# Design review: a minibinder for an Azospirillum DUF305 protein

The target is a DUF305 domain-containing protein from an unclassified Azospirillum, and the sequence used may be a single domain of it.

Target sequence: MVQGGSMSNSPGSQAMMGSMRKMQQSMMTQPMTGDTDHDFASLMREHHRGAVDMARAELQNGRDPELQKLARKIITGQEKEIGQLGRWLACHLAKPLQS

Starting minibinder, 71 residues: MSIAERLEKKVKEYLRRYKRIRREGASPEEIEELIEEIEEFVENNEELKVDEVMQLAKAVATLSVLLDMMQ

The predicted pose of the binder on its target:
């Protein structure tokens, strides 16, 4: 186990904070349509991309076997959901829909 | 052969099967089996490199979408 300095000096903590800031910006720039299903899919896809980024940072910088195993599960599970949300958005956008 | 070399060889094998399915198609059962094999492999092999985990996760995601489109 690595015993490092403060959280602000850790590469893993910096990666976590960077991923969180990027996720927040991506979510905030999604256009809201007023259609709850669309807005859920759009926002959740960006949230999941951020979660995958954080899990990647755990694999790169963390050392705990239990959290490392959980991070690998998060990556495969949430990549699948990103794909599902993206397909839904593509199918929804491919049809003539009026809000 | 080192553990890392053995894992790398297995990763390449999974990606080859994935690419063949993308190109030629497969039954829903074959796609589902590959998804499950890859998920178990990723979860249980802590010595996989991060980029290998990401490659396999994206393959699983694509296969899962294909499976959904067939059903």
């Amino acid at each position: 186990m690595v015993q490092g300095g403060s959280m602000s000096n850790s590469p893993g903590s910096q990666a976590m904070m960077g991923s969180m800031r990027k996720m927040q910006q991506s979510m905030m720039t999604q256009p809201m349509t007023g259609d709850t299903d669309h807005d859920f899919a759009s926002l959740m896809r960006e949230h999941h991309r951020g979660a995958v980024d954080m899990a990647r940072a755990e694999l790169q910088n963390g050392r705990d076997p239990e959290l490392q195993k959980l991070a690998r599960k998060i990556i495969t599970g949430q990549e699948k959901e990103i794909g599902q949300l993206g397909r839904w958005l593509a199918c929804h956008l491919a049809k003539p829909l009026q809000s | 052969m080192s553990i890392a070399e053995r894992l790398e060889k297995k990763v390449k094998e999974y990606l080859r099967r994935y690419k063949r399915i993308r190109r030629e198609g497969a039954s829903p059962e074959e796609i589902e089996e590959l998804i499950e094999e890859i998920e178990e492999f990723v979860e249980n092999n802590e010595e996989l490199k991060v980029d290998e985990v990401m490659q396999l996760a994206k393959a699983v995601a694509t296969l899962s979408v294909l499976l959904d489109m067939m059903q």

The site is helical and rich in basic residues: R56, K69, R72, K73, K80 and R87. Among them lie nonpolar V52, L59 and I75, polar Q60, T76 and Q84, the small G83 and the acidic E79. The binder meets this surface with helices 2 and 3, which are joined by a short loop.

All structures and binding outcomes here are computed, not measured. Each round applies its replacements to the parent sequence, meaning the best design so far, and is compared with it.

## The helix 2 acids and the middle of helix 3

Round 1 makes E39K + E43Q + D68E and is predicted to bind far more weakly. In the parent sequence, E39 forms a salt bridge with target K80, E43 lies against target K69 and K73, and D68 grazes target R87. The variant cannot be placed reliably on the target. Removing two acids from a basic surface, and turning one into a lysine, plausibly trades attraction for repulsion.

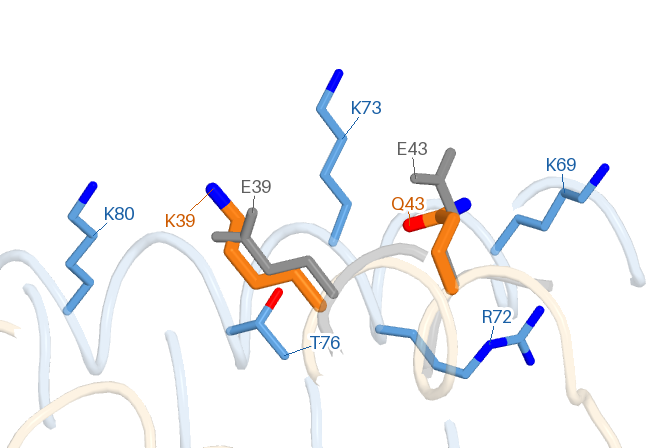
E43Q and E39K are shown with target K69, R72, K73, T76 and K80, with old side chains gray, new ones orange and target residues blue. Dashes in these pictures mark polar contacts in a single prediction; a bond that most other predictions lack is treated as absent in the text.

Round 2, E43K + A57E, brings a large predicted loss. Binder A57 normally nestles against target I75, T76 and E79, where a glutamate would add bulk and a charge like that of E79. Binder K43 would likewise face the target's lysines. No dependable complex emerges, and either mismatch could be responsible.

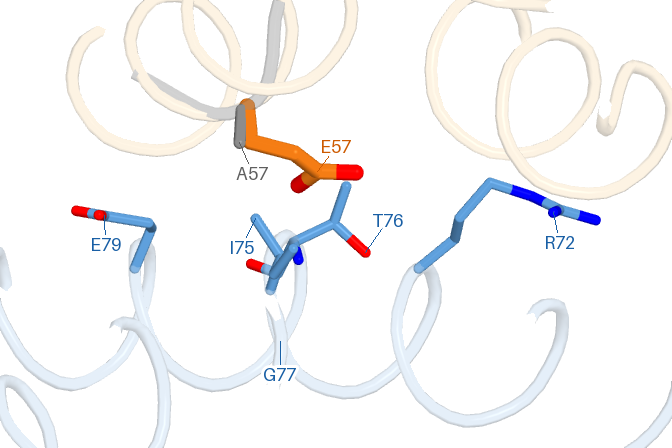
A57E is overlaid on the parent's pose beside target R72, I75, T76, G77 and E79.

With M54Y + A57L in round 3, predicted binding is much weaker. Binder M54 rests on target R56 and I75, sharing the isoleucine with binder A57. The variant's position is uncertain, but a rigid ring and a larger aliphatic side chain may overfill a patch that accommodates a flexible methionine and a methyl group.

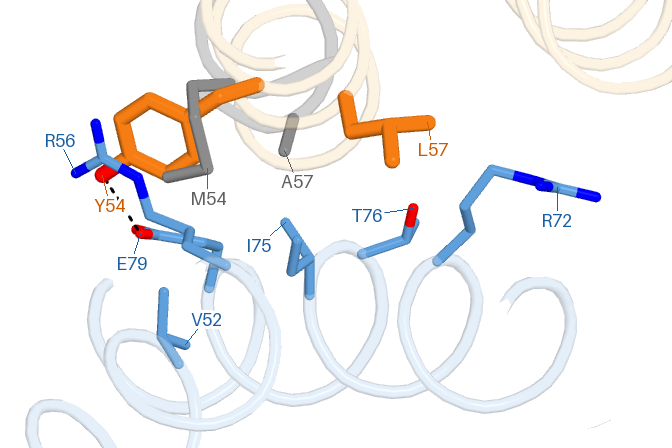
M54Y and A57L appear with target V52, R56, R72, I75, T76 and E79.

## The connecting loop and its flanking helices

Round 4 introduces E43G + N45Y, which underperforms in silico. Binder G43 keeps the backbone hydrogen bond to target R72 but gives up the glutamate's contacts with target K69 and K73. In the loop, Y45 only brushes R72, as the asparagine does. The lost acidic side chain is a likely cost, and glycine may also loosen the end of helix 2.

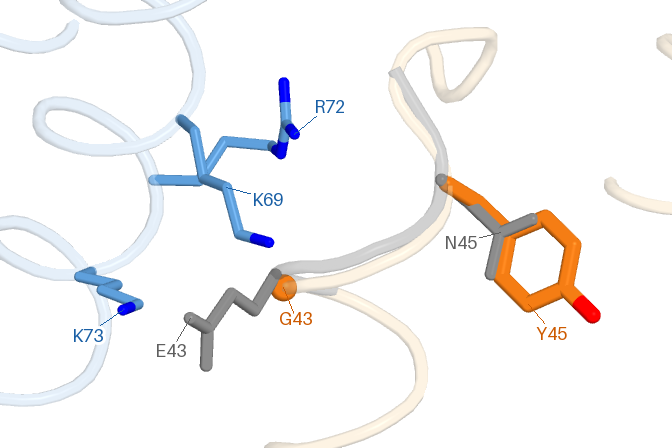
E43G and N45Y are drawn with target K69, R72 and K73.

Round 5, E46D + S64L + M69R, is expected to be a much weaker binder. In the parent sequence, E46 skims target P65 and R72, S64 sits against target K80, and M69 leans on target R87. No trustworthy arrangement is found for the variant. Leucine may crowd K80, and the new arginine may repel R87.

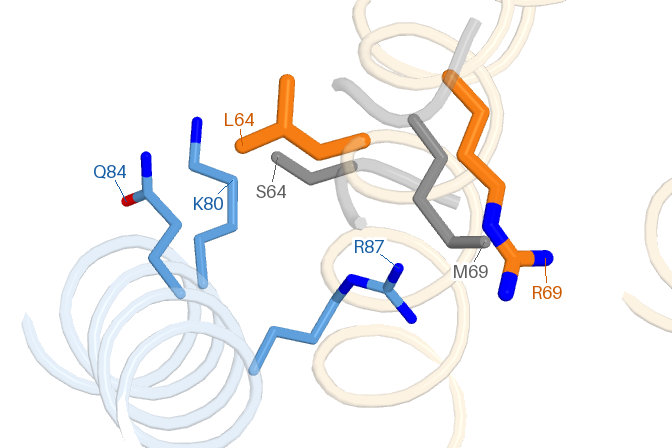
S64L and M69R are shown beside target K80, Q84 and R87.

Round 6 combines A61N + S64L, and the predicted loss is large. Binder A61 and S64 are small residues lying against target E79 and K80, respectively. Enlarging both could hold helix 3 away from the target, although the new contacts cannot be established. S64L is shared with the previous round, which makes it suspect without isolating it.

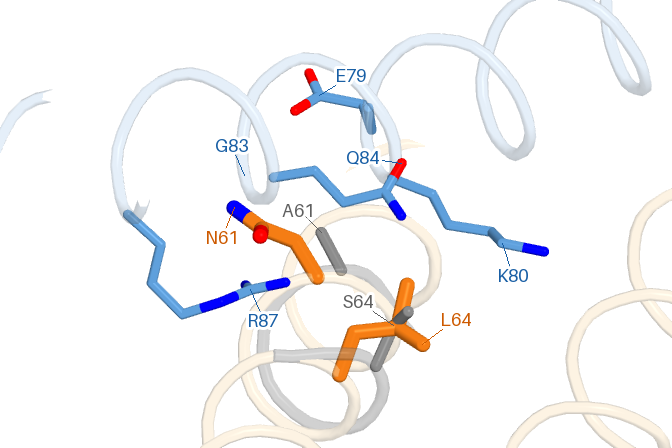
A61N and S64L appear with target E79, K80, G83, Q84 and R87.

In round 7, E43D + N45D + E46V is predicted to bind far more weakly. The shorter D43 retains the backbone hydrogen bond to target R72 and the contact with target K73, but no longer reaches target K69. Binder D45 stays marginal, while V46 settles against R72. These modest contact changes do not explain the size of the loss, though they suggest that an acid's reach matters as well as its charge.

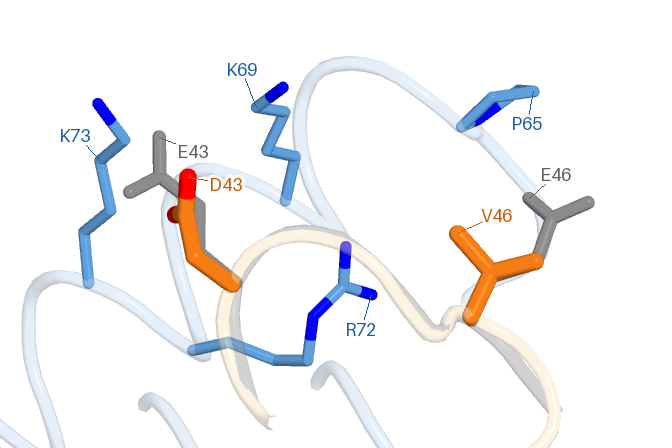
E43D and E46V are drawn with target P65, K69, R72 and K73.

Round 8 tests N45A + A57S + K58L, which underperforms heavily in silico. Binder K58 pairs with target E79 in a salt bridge that leucine cannot make. Serine also brings a hydroxyl toward nonpolar target I75, whereas binder N45 has little contact to lose. With no reliable complex to inspect, the missing salt bridge is only a plausible cause.

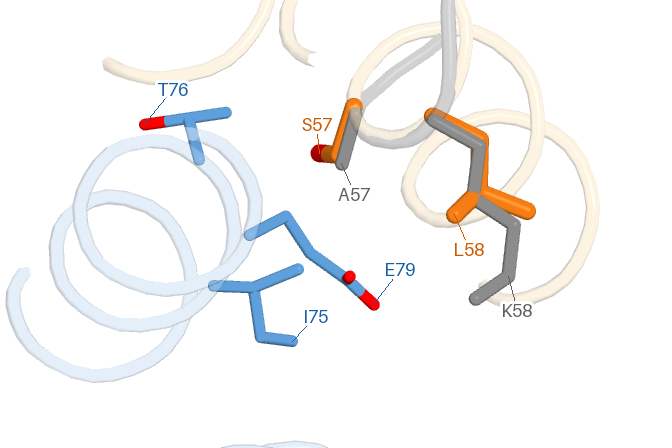
A57S and K58L are shown with target I75, T76 and E79.

## The length of helix 3 and the edges of the site

For round 9, E39V + V65F, predicted binding is far weaker. Valine removes the charge that pairs binder E39 with target K80. Binder V65 fits against target G83 and R87, where the glycine allows a close approach that phenylalanine might obstruct. The variant has no well-defined placement, and the two effects cannot be separated.

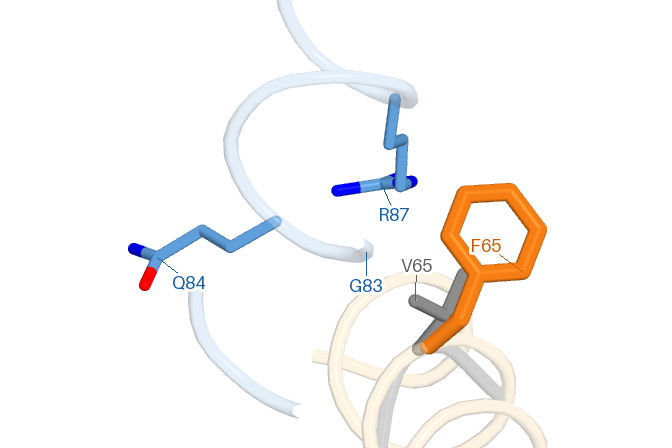
V65F is overlaid on the parent's pose near target G83, Q84 and R87.

Round 10 makes V53R + A61G and gives a large predicted loss. Binder V53 covers target L59 and I75, a nonpolar pair poorly suited to a long, charged arginine. Glycine meanwhile removes the methyl group that meets target E79. Chemistry points toward V53R, but the modelled complex is too uncertain to confirm this.

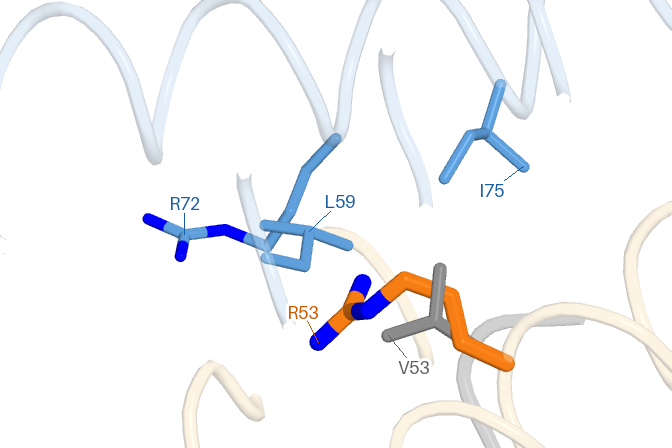
V53R appears with target L59, R72 and I75.

Round 11 makes E46A + M69A and is predicted to bind more tightly. Binder A46 keeps a glancing contact with target R72 and drops the one with target P65. Binder A69 only skims target R87, on which the methionine rests more fully. Nothing new forms at either position, so the contacts do not explain the gain. Both replacements enter the parent sequence.

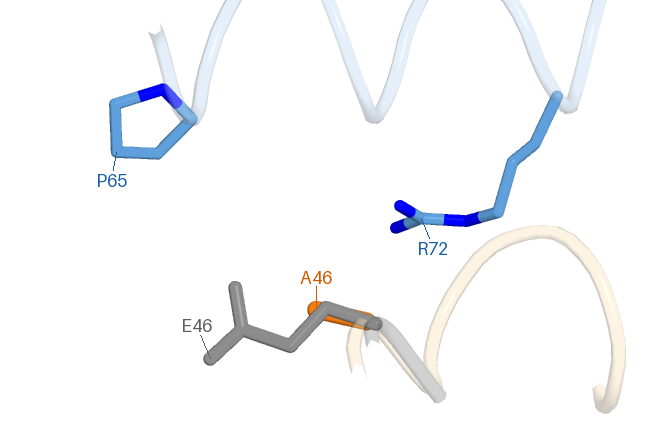
E46A is drawn with target P65 and R72.

Round 12, S2T + V60I + A61G, leaves predicted binding about the same. Binder I60 keeps the valine's contact with target K80 and also reaches target T76. Binder G61 exchanges firm contact with target E79 for light touches on E79, K80 and G83, and binder position 2 has no lasting contact in either form. The effects may cancel or may each be small. The parent sequence is unchanged.

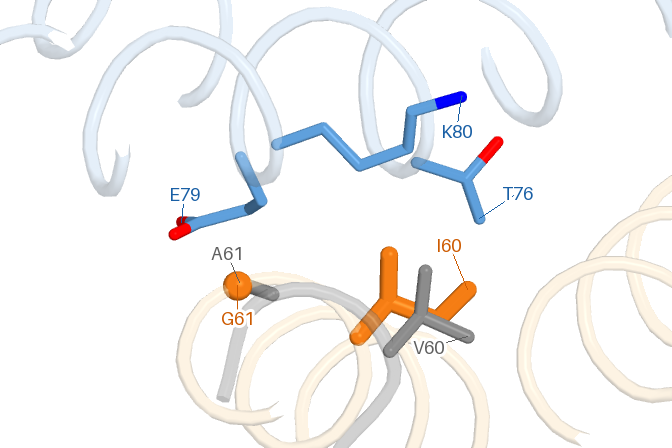
V60I and A61G are shown beside target T76, E79 and K80.

In round 13, E39R + A57L is expected to be a far weaker binder. Arginine puts a positive charge where binder E39 pairs with target K80, and leucine enlarges the side chain facing target I75, T76 and E79. No credible binding arrangement results. Repulsion and crowding are both consistent with earlier rounds at these positions.

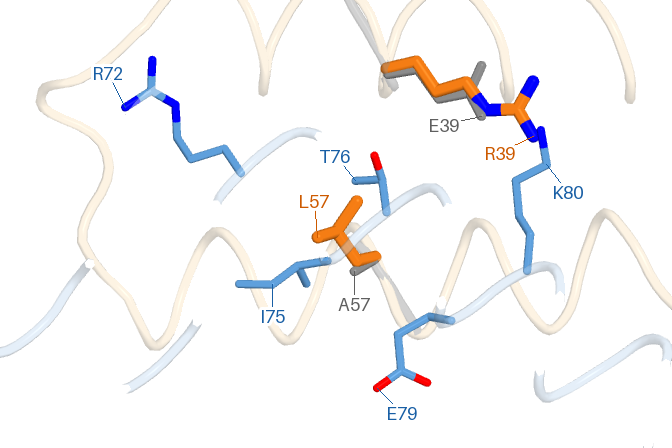
A57L and E39R are overlaid on the parent's pose with target R72, I75, T76, E79 and K80.

Round 14 introduces E47D + D68E and performs about as well as the parent sequence in silico. Binder D68 only grazes target Q84 and R87, whereas the longer E68 lies against Q84 and hydrogen bonds to it. Loop position 47 makes no persistent contact either way. A hydrogen bond at the rim may gain little over one to water, and the variant is not carried forward.

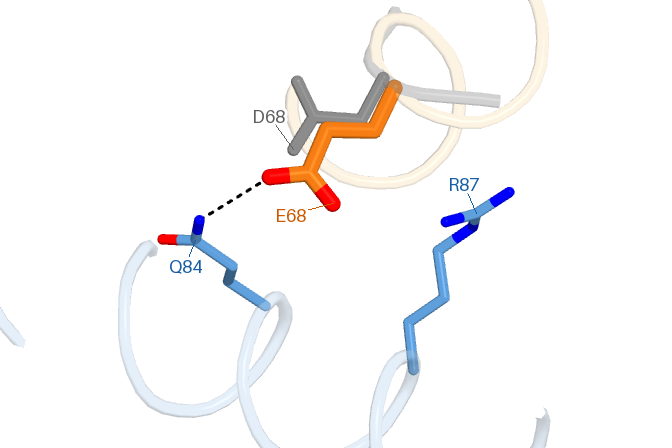
D68E appears with target Q84 and R87.

Round 15, E39K + E43K, produces a large predicted loss. The parent's E39 pairs with target K80, and its E43 meets target K69 while making a backbone hydrogen bond to target R72. With lysines at both positions, the binder has no reliable placement. Because nothing else changes, this is the clearest evidence that the acidic pair suits the basic surface, though their separate shares remain unknown.

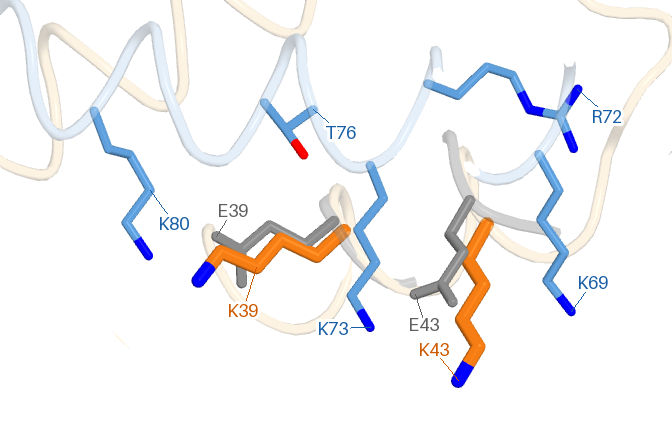
E43K and E39K are overlaid on the parent's pose with target K69, R72, K73, T76 and K80.

With A57S + A69V in round 16, predicted binding is weaker. Binder S57 still lies against target I75, T76 and E79, and V69 engages target R87 more fully than alanine does. Lost contacts therefore do not account for the result. Partly burying the serine hydroxyl may be costly, and both new residues favor a helix less than alanine.

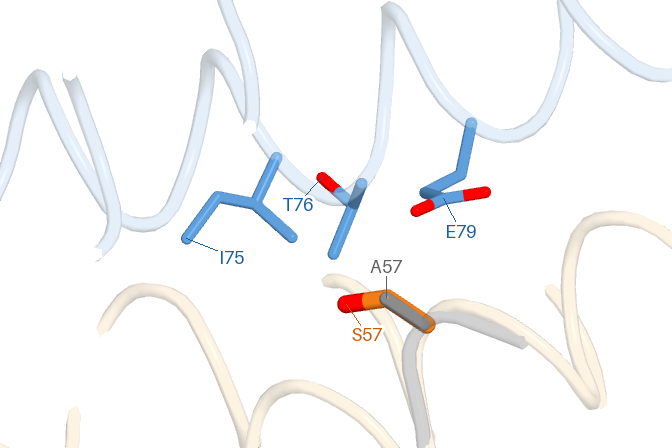
A57S is drawn with target I75, T76 and E79.

Round 17 combines E47D + A61G + A69E and outperforms the parent sequence in silico. Binder D47 has no lasting target contact, G61 only brushes target E79 and K80 where alanine rests on E79, and E69 turns a glancing touch on target R87 into a firm one. An acid beside that arginine is plausibly favorable, although no salt bridge is modelled. E47D and A61G each appear in an earlier neutral round, which points toward A69E without isolating it. All three are kept.

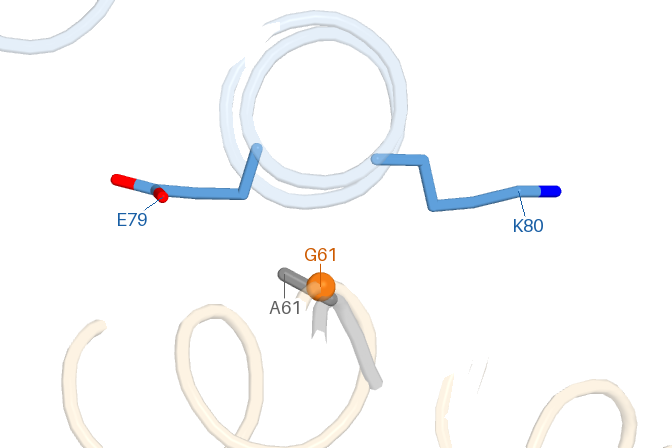
A61G is shown beside target E79 and K80.

## The whole interface

The best design carries E46A + E47D + A61G + M69E relative to the start. It is expected to be a stronger binder than the starting design, and its interface is predicted with confidence.

Final sequence: MSIAERLEKKVKEYLRRYKRIRREGASPEEIEELIEEIEEFVENNADLKVDEVMQLAKAVGTLSVLLDEMQ

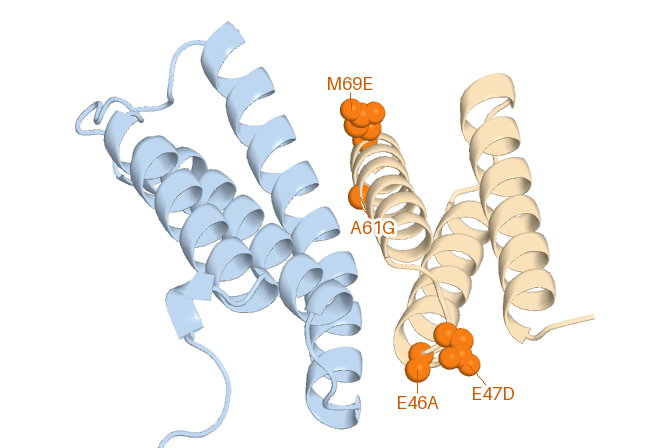
The whole final complex is shown with the target pale blue, the binder pale orange and side chains that differ from the start as orange spheres.

The predictions favor a compact nonpolar center flanked by complementary charges. Binder V50, V53, M54 and A57 cover the target patch around R56, L59 and I75, while binder V42 lies on target R72 and T76. Glutamates at binder positions 39 and 43 face target K80 and K69, and binder K58 pairs with target E79. Farther along helix 3, the preferred side chains are modest in size: V60 and S64 against target K80, alanine or glycine at 61, and V65 over target G83. At the edges, the best design has alanine at 46 and a glutamate at 69 facing target R87.

Every round changes several residues, so advice about single positions is inferred. On that basis, the predictions disfavor positive charge at binder positions 39, 43, 53 and 69, the loss of either salt bridge, and bulkier side chains at 54, 61, 64 and 65. They favor keeping alanine at 57, since every variant that replaces it is predicted to bind more weakly.